# Fitting a minibinder to a helical site on a cupin domain protein

How does a small protein grip a surface where oily side chains lie beside charged ones? Covering nonpolar groups releases water and tends to favor association, whereas covering a charge is costly unless it finds a partner. A largely helical site on a cupin domain-containing protein from Hyphomonas sp. poses this problem for a 68-residue minibinder. All structures and binding outcomes here are computed predictions, not laboratory measurements.

Target sequence: MLFTRDDTYAAFMMDHAAGNHPESLALAGDLHIMLSPAAAREAFAWSIIGGALLEAEDPEAVAAQPEPERRYQKRKRTRAGATAILDAAVQDVTWKRGLFGLPYLPVGVPGGRLMRLSPGQGVPRHAHTAIEATLVIRGELRDEFGHYRKGDLMLGEPGMRHKPVAAGEEACICYVAEPPRFAWRLQ

Starting binder: MSRRERLMKKMLKLEELKESFKEILEELEEDDGDGDDDEDEEEFMEFIQQIIELLEKLIEFIYKRIER

Co-folded model of the target and the binder:
Amino acid sequence: MLFTRDDTYAAFMMDHAAGNHPESLALAGDLHIMLSPAAAREAFAWSIIGGALLEAEDPEAVAAQPEPERRYQKRKRTRAGATAILDAAVQDVTWKRGLFGLPYLPVGVPGGRLMRLSPGQGVPRHAHTAIEATLVIRGELRDEFGHYRKGDLMLGEPGMRHKPVAAGEEACICYVAEPPRFAWRLQ
Amino acid sequence: MSRRERLMKKMLKLEELKESFKEILEELEEDDGDGDDDEDEEEFMEFIQQIIELLEKLIEFIYKRIER
């Protein structure tokens, strides 16, 4: 899907409100909403649009559709996970050594992790094979496309190349999410 | 029903929904005949406008899928 950067954000937020993201990305969306009142308002607007579309269809057909219990339980889990991540981000924790020497902390969600970048430190230029969501929890992050502060969501599309760098004088703590890899054993 | 027909029907429903929100916004503006500066009403009108803008973006997404 080839859209502008604004279209990428709108699609991400629409899918988040509909519950269409895997857990790692849903967690990024929940963090975004918890830290950004504007994001929370947009997610709510998308929910209203979704509900109005369902009501505008045949009411009997809509009423007959089973409500997926798994979407409710998933949303409950990612909200709890987002709260835990915010709590962990303020604690004095021991960071593990990650790829390229960058500190990371696993968060118990496949495809998701916390990362810490010292002032001026960057992630080497890389390309994405899937969408990547990066949510800034503390400090500032900059790449070729924008400047991101606490609560801001940086989205990397498949095929996009960029080099994010911690901006400002304090460390950047961010949550980074990708969908879990599809099992190539489908071969 | 073909995929193109399903997408066209979705676009038509979204256009109708957008018009409904526009009518709500117009009603709120007409009720301002007494010059009320209610901050809650202004915030609600801004939210309705945001919904209209998101609907326009969604219609554009679907239109692009019809064109391939």

The binder's first helix sets L14 and L17 against target L53, with L17 also meeting target A52. On its second helix, F47, I51, L54 and L55 cover the target stretch from R41 to I49. Farther along, binder K57, L58, F61 and K64 face the region around target D7, A10, M14 and W46.

Each candidate makes one swap in the best design so far and is compared with that design. Swap positions always refer to the binder.

## The second helix

Q: Is F to W at position 61 predicted to help or harm binding?

A: It helps in the prediction, and the swap is carried forward. Binder F61 rests against target F3, D7 and A10. Tryptophan keeps these neighbors and also reaches target A11, M14 and W46. Its larger ring system probably buries more nonpolar surface, enough to outweigh a lost salt bridge between binder K64 and target D7.

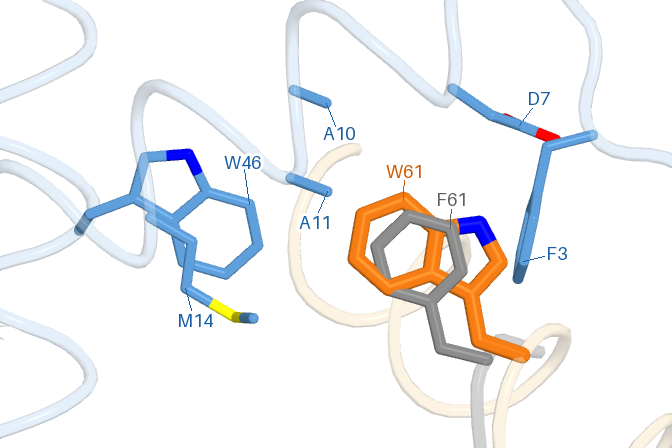
F to W at position 61, with the old side chain gray, the new one orange, and target F3, D7, A10, A11, M14 and W46 blue. Only one of the repeated predictions is pictured each time, with dashes for its possible hydrogen bonds; the text follows the consensus of the predictions, so the two can differ.

Q: Does the candidate with L to A at position 54 gain or lose predicted affinity?

A: It loses a great deal of predicted affinity, so leucine stays. Binder L54 lies against target E42, W46 and I49, in the middle of the interface. With alanine, the binder cannot be placed reliably on the target. A lone methyl group plausibly leaves a hollow where leucine fits.

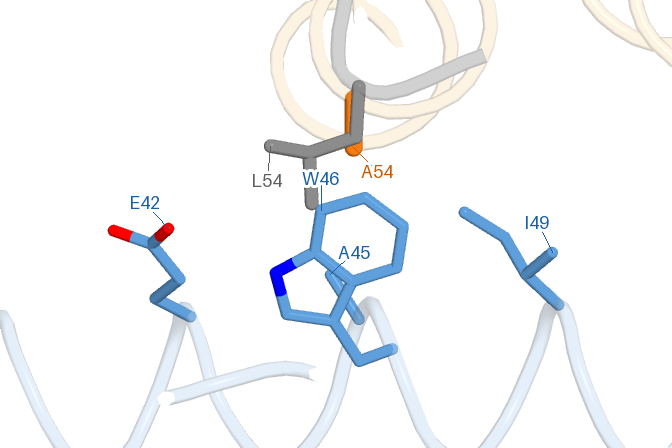
L to A at position 54, beside target E42, A45, W46 and I49.

Q: True or false: K to M at position 57 weakens predicted binding.

A: False; predicted binding barely shifts, and lysine stays. Binder K57 forms salt bridges with target D6 and D7 and touches target A10. Uncharged methionine keeps only the A10 contact, and binder W61 parts from target W46. The salt bridges may be worth little because water competes for surface charges.

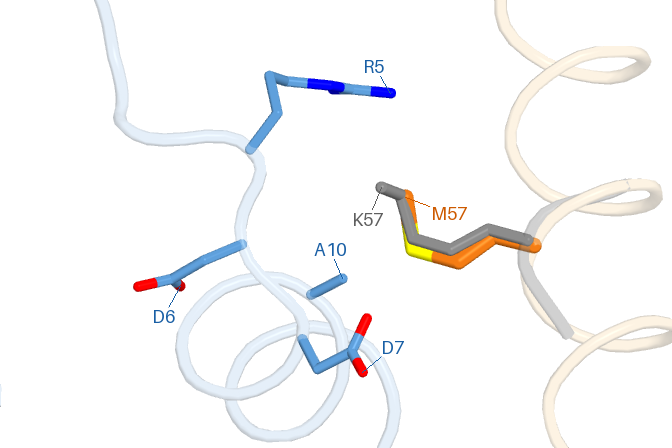
K to M at position 57, beside target R5, D6, D7 and A10.

Q: Does E to M at position 56 reduce modelled binding?

A: No, modelled binding holds, and the swap is set aside. Neither side chain keeps a stable contact with the target, so the added nonpolar surface apparently has nothing to cover.

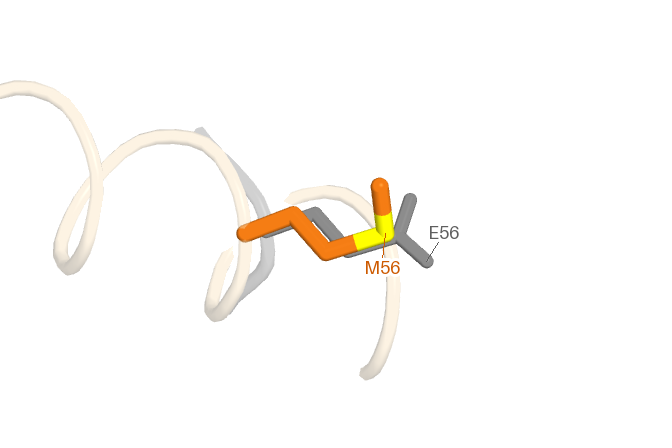
E to M at position 56, with no target residue near enough to draw.

## The first helix

Q: Going by the prediction, would I regret ordering L to M at position 17?

A: Not really; predicted binding is about the same, and leucine stays. Binder L17 touches target A52 and L53, while methionine touches target I49 and A52. Trading one oily neighbor for another seems to be an even exchange.

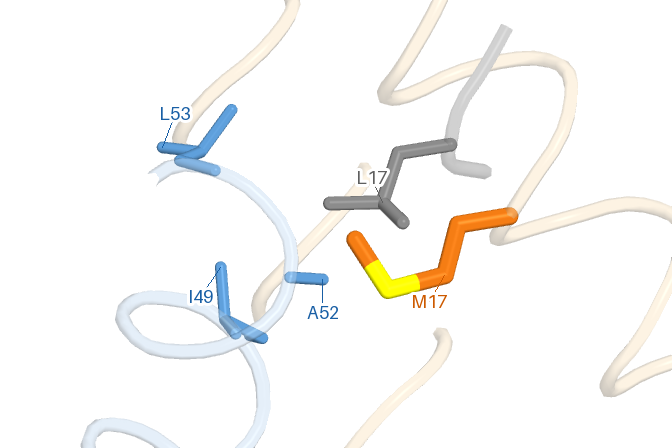
L to M at position 17, beside target I49, A52 and L53.

Q: Is K to V at position 13 expected to help or harm binding?

A: It helps predicted binding, and V13 joins W61 in the best design so far. Lysine has no lasting target contact here, whereas valine settles against target L53 and A56. A compact nonpolar side chain probably suits that oily patch better than a long, charged one. Elsewhere, binder K10 picks up target L53, and binder I51 lets go of target I48.

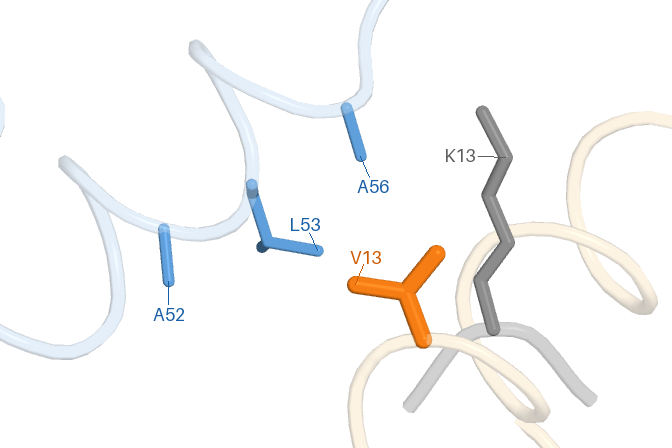
K to V at position 13, beside target A52, L53 and A56.

## The face and flanks of the second helix

Q: Does W to K at position 61 bring a gain or a loss in computed affinity?

A: A large loss in computed affinity, so tryptophan stays. Binder W61 spans target D7, A10, A11, M14 and W46, but lysine touches only target F3. Binder K57 also loses target A10. Although lysine could in principle pair with target D7, no such bridge appears, and its thin chain seems a poor substitute for a broad ring.

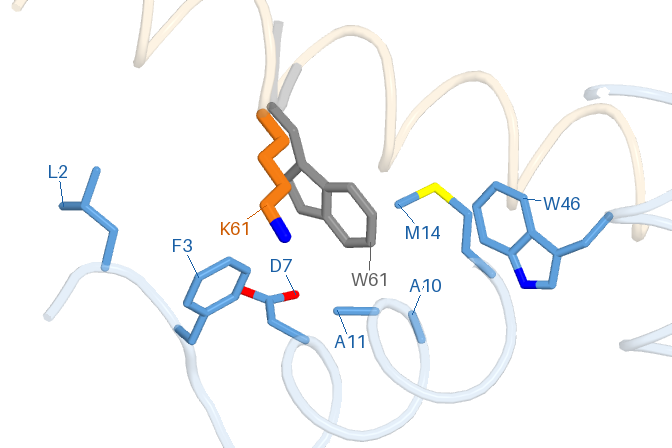
W to K at position 61, beside target F3, D7, A10, A11, M14 and W46.

Q: True or false: Q to L at position 50 makes for a weaker binder in the prediction.

A: False; predicted binding hardly moves, and glutamine stays. Binder Q50 only grazes target R41 and E42. Leucine lies against both and against target A45, while binder W61 loses target W46. The new packing may earn little because much of it involves charged neighbors.

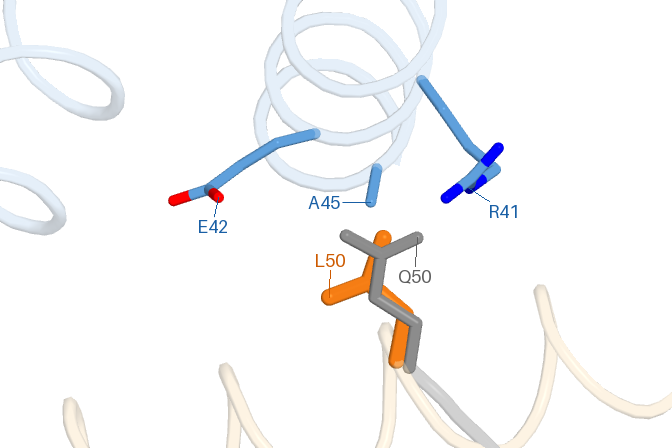
Q to L at position 50, beside target R41, E42 and A45.

Q: Does E to Q at position 43 reduce predicted binding?

A: No, predicted binding holds, and the swap is not kept. It removes a negative charge with little change of shape, at a position where neither residue consistently meets the target.

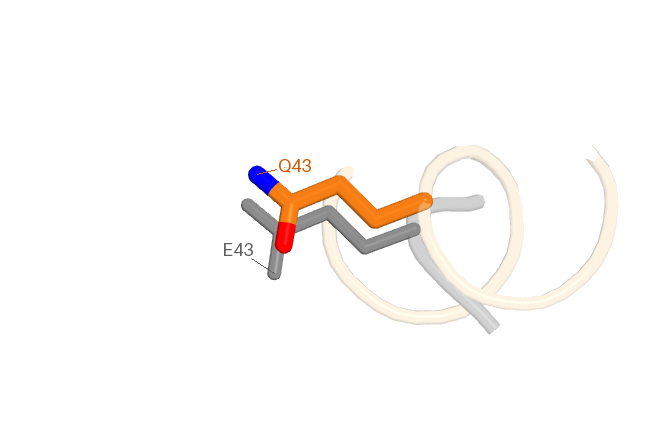
E to Q at position 43, with no target residue near enough to draw.

Q: With binder V13 in place, would I expect to regret ordering K to M at position 57?

A: Not really; expected binding is again about level, and lysine stays. Methionine gives up the salt bridge to target D7 but still touches target A10, and binder W61 slips off target W46. Once more, the charge looks dispensable.

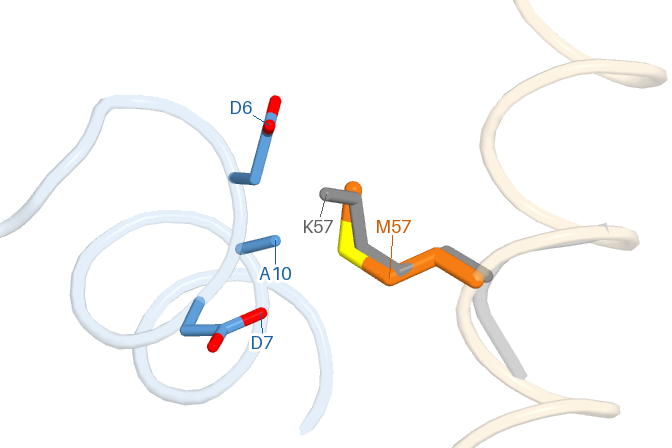
K to M at position 57, beside target D6, D7 and A10.

Q: On that same design, is E to M at position 56 predicted to help or harm binding?

A: Neither, really; predicted binding is much the same, so glutamate stays. Neither residue engages the target steadily. Binder K10 loses its contact with target L53, at no evident cost.

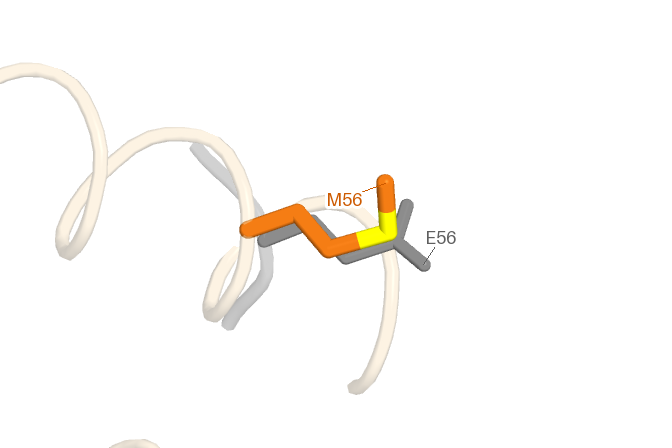
E to M at position 56, with no target residue close enough to show.

Q: Does the candidate with L to M at position 58 gain or lose modelled affinity?

A: It loses modelled affinity, and leucine stays. Binder L58 now rests on target W46 alone, while methionine reaches target M14 and L53 as well. The contacts do not explain the loss. One possibility is that flexible methionine costs more to hold still than branched leucine does.

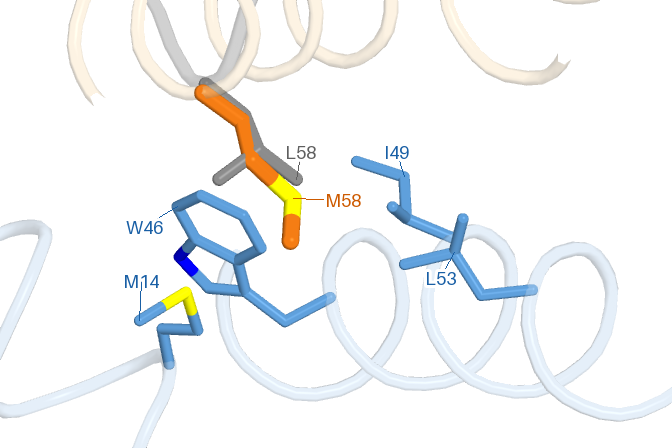
L to M at position 58, beside target M14, W46, I49 and L53.

Q: True or false: W to H at position 61 weakens computed binding.

A: True, computed binding becomes weaker, and tryptophan stays. Histidine maintains none of tryptophan's contacts with target D7, A10, A11, M14 and W46, and binder K57 comes away from target A10. Being aromatic is apparently not enough, since this ring is probably too small and polar to cover the patch.

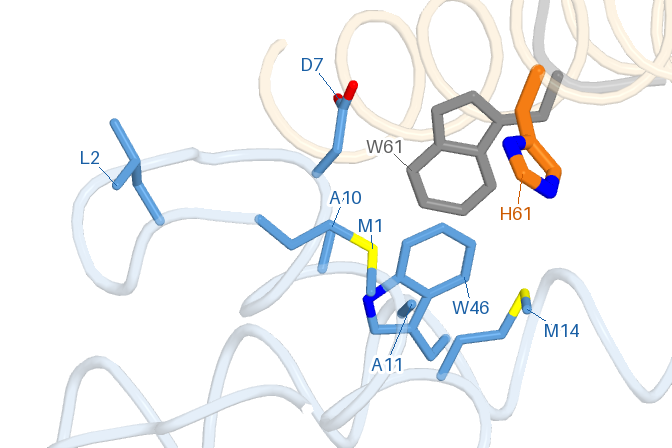
W to H at position 61, beside target D7, A10, A11, M14 and W46.

Q: Does F to G at position 47 reduce predicted binding?

A: Yes, it reduces predicted binding sharply, so phenylalanine stays. Binder F47 covers target F44, A45 and I48, and glycine has no side chain to take over. Binder Q50 gains target E42, but binder I51 loses target I49 and binder W61 loses target W46. Both the missing ring and glycine's tendency to loosen helices could contribute.

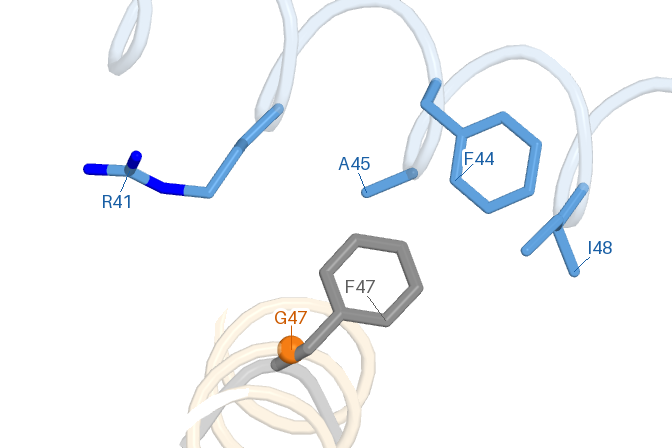
F to G at position 47, beside target R41, F44, A45 and I48.

## The patch at target L53 and A56

Q: Judging by predicted binding, would I regret ordering V to W at position 13?

A: Probably; predicted binding gets worse, and valine stays. Tryptophan touches target L53 and A56 just as valine does, while binder K10 loses target L53. The extra bulk finds no new partner and may keep the first helix from sitting snugly.

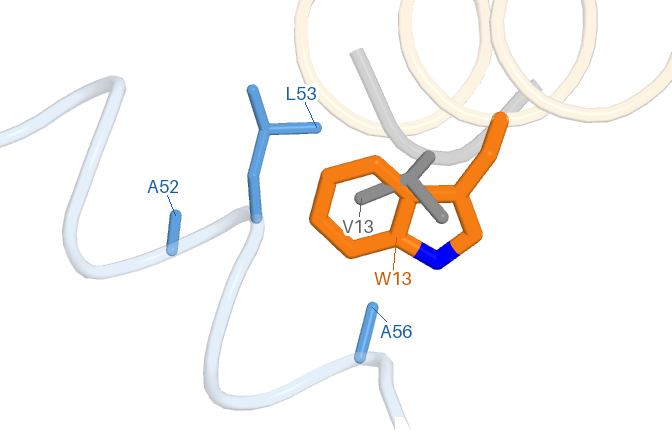
V to W at position 13, beside target A52, L53 and A56.

## The patch at target E42 and W46

Q: Is L to Q at position 54 predicted to help or harm binding?

A: It harms predicted binding badly, and leucine stays. Glutamine keeps leucine's contacts with target E42 and W46 and adds a hydrogen bond to the E42 backbone. However, binder I51, K57 and W61 lose target I49, A10 and W46, respectively. The hydrogen bond probably fails to repay the cost of taking a polar amide out of water.

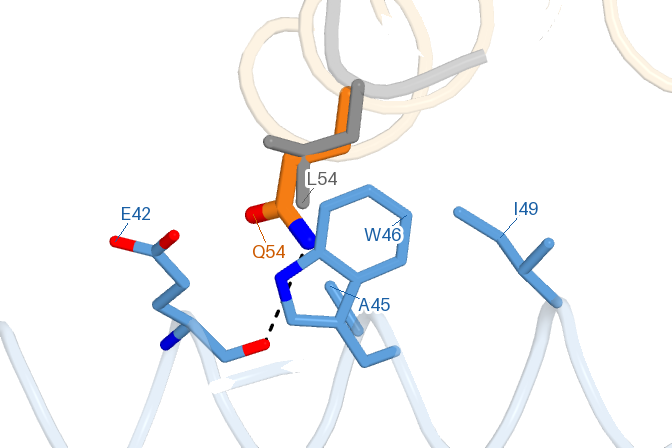
L to Q at position 54, beside target E42, A45, W46 and I49.

Q: With binder V13 present, does L to A at position 54 raise or lower predicted affinity?

A: It again lowers predicted affinity greatly, and leucine stays. Where leucine meets target E42 and W46, the alanine candidate yields no dependable bound arrangement to inspect. The improved first helix apparently cannot make up for so small a side chain here.

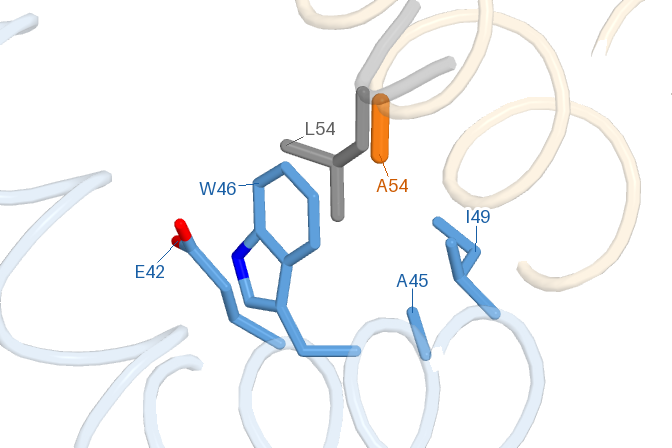
L to A at position 54, shown with target E42, A45, W46 and I49.

## The rim near the target's N-terminus

Q: True or false: R to S at position 65 weakens modelled binding.

A: False; modelled binding scarcely changes, and arginine stays. Neither the long, charged side chain nor the short, polar one holds a contact with the target, which probably explains the indifference.

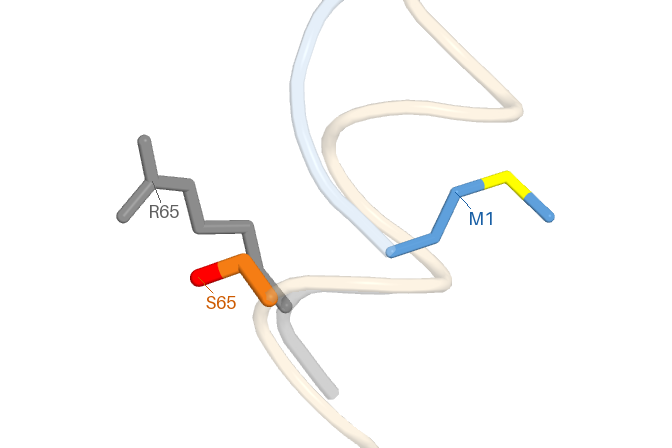
R to S at position 65, beside target M1.

## The whole interface

The best design overall carries F to W at position 61 and K to V at position 13. Its predicted binding is far better than that of the starting design, and its interface is modelled with confidence.

Final binder: MSRRERLMKKMLVLEELKESFKEILEELEEDDGDGDDDEDEEEFMEFIQQIIELLEKLIEWIYKRIER

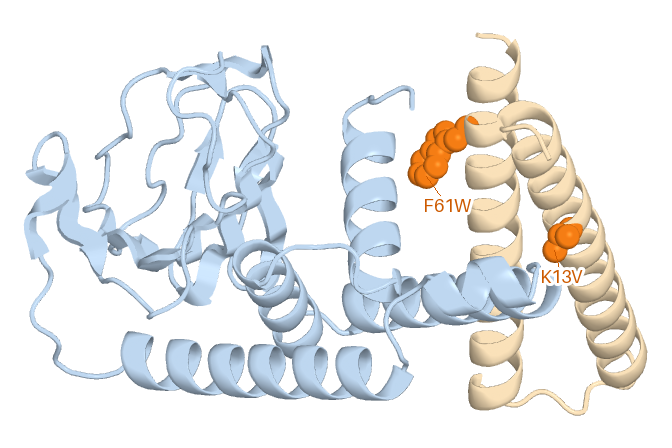
The whole final complex, with the target pale blue, the binder pale orange, and the changed binder side chains V13 and W61 as orange spheres.

The predictions favor nonpolar side chains sized to each part of this target. At binder position 61 they prefer broad tryptophan, spread across target D7, A10, A11, M14 and W46, over phenylalanine, histidine or lysine. At position 13 they prefer compact valine against target L53 and A56. They also favor keeping binder L54 and L58 against target W46, and binder F47 over target F44, A45 and I48. Binder L14, I51 and L55 add to this oily face, though no candidate tests them.

Binder position 17 accepts leucine or methionine, and the swaps tried at 43, 50, 56, 57 and 65 barely alter predicted binding, even when salt bridges disappear. The choices the predictions count against are a small or polar residue at 54, glycine at 47, lysine or histidine at 61, methionine at 58, and lysine or bulky tryptophan at 13.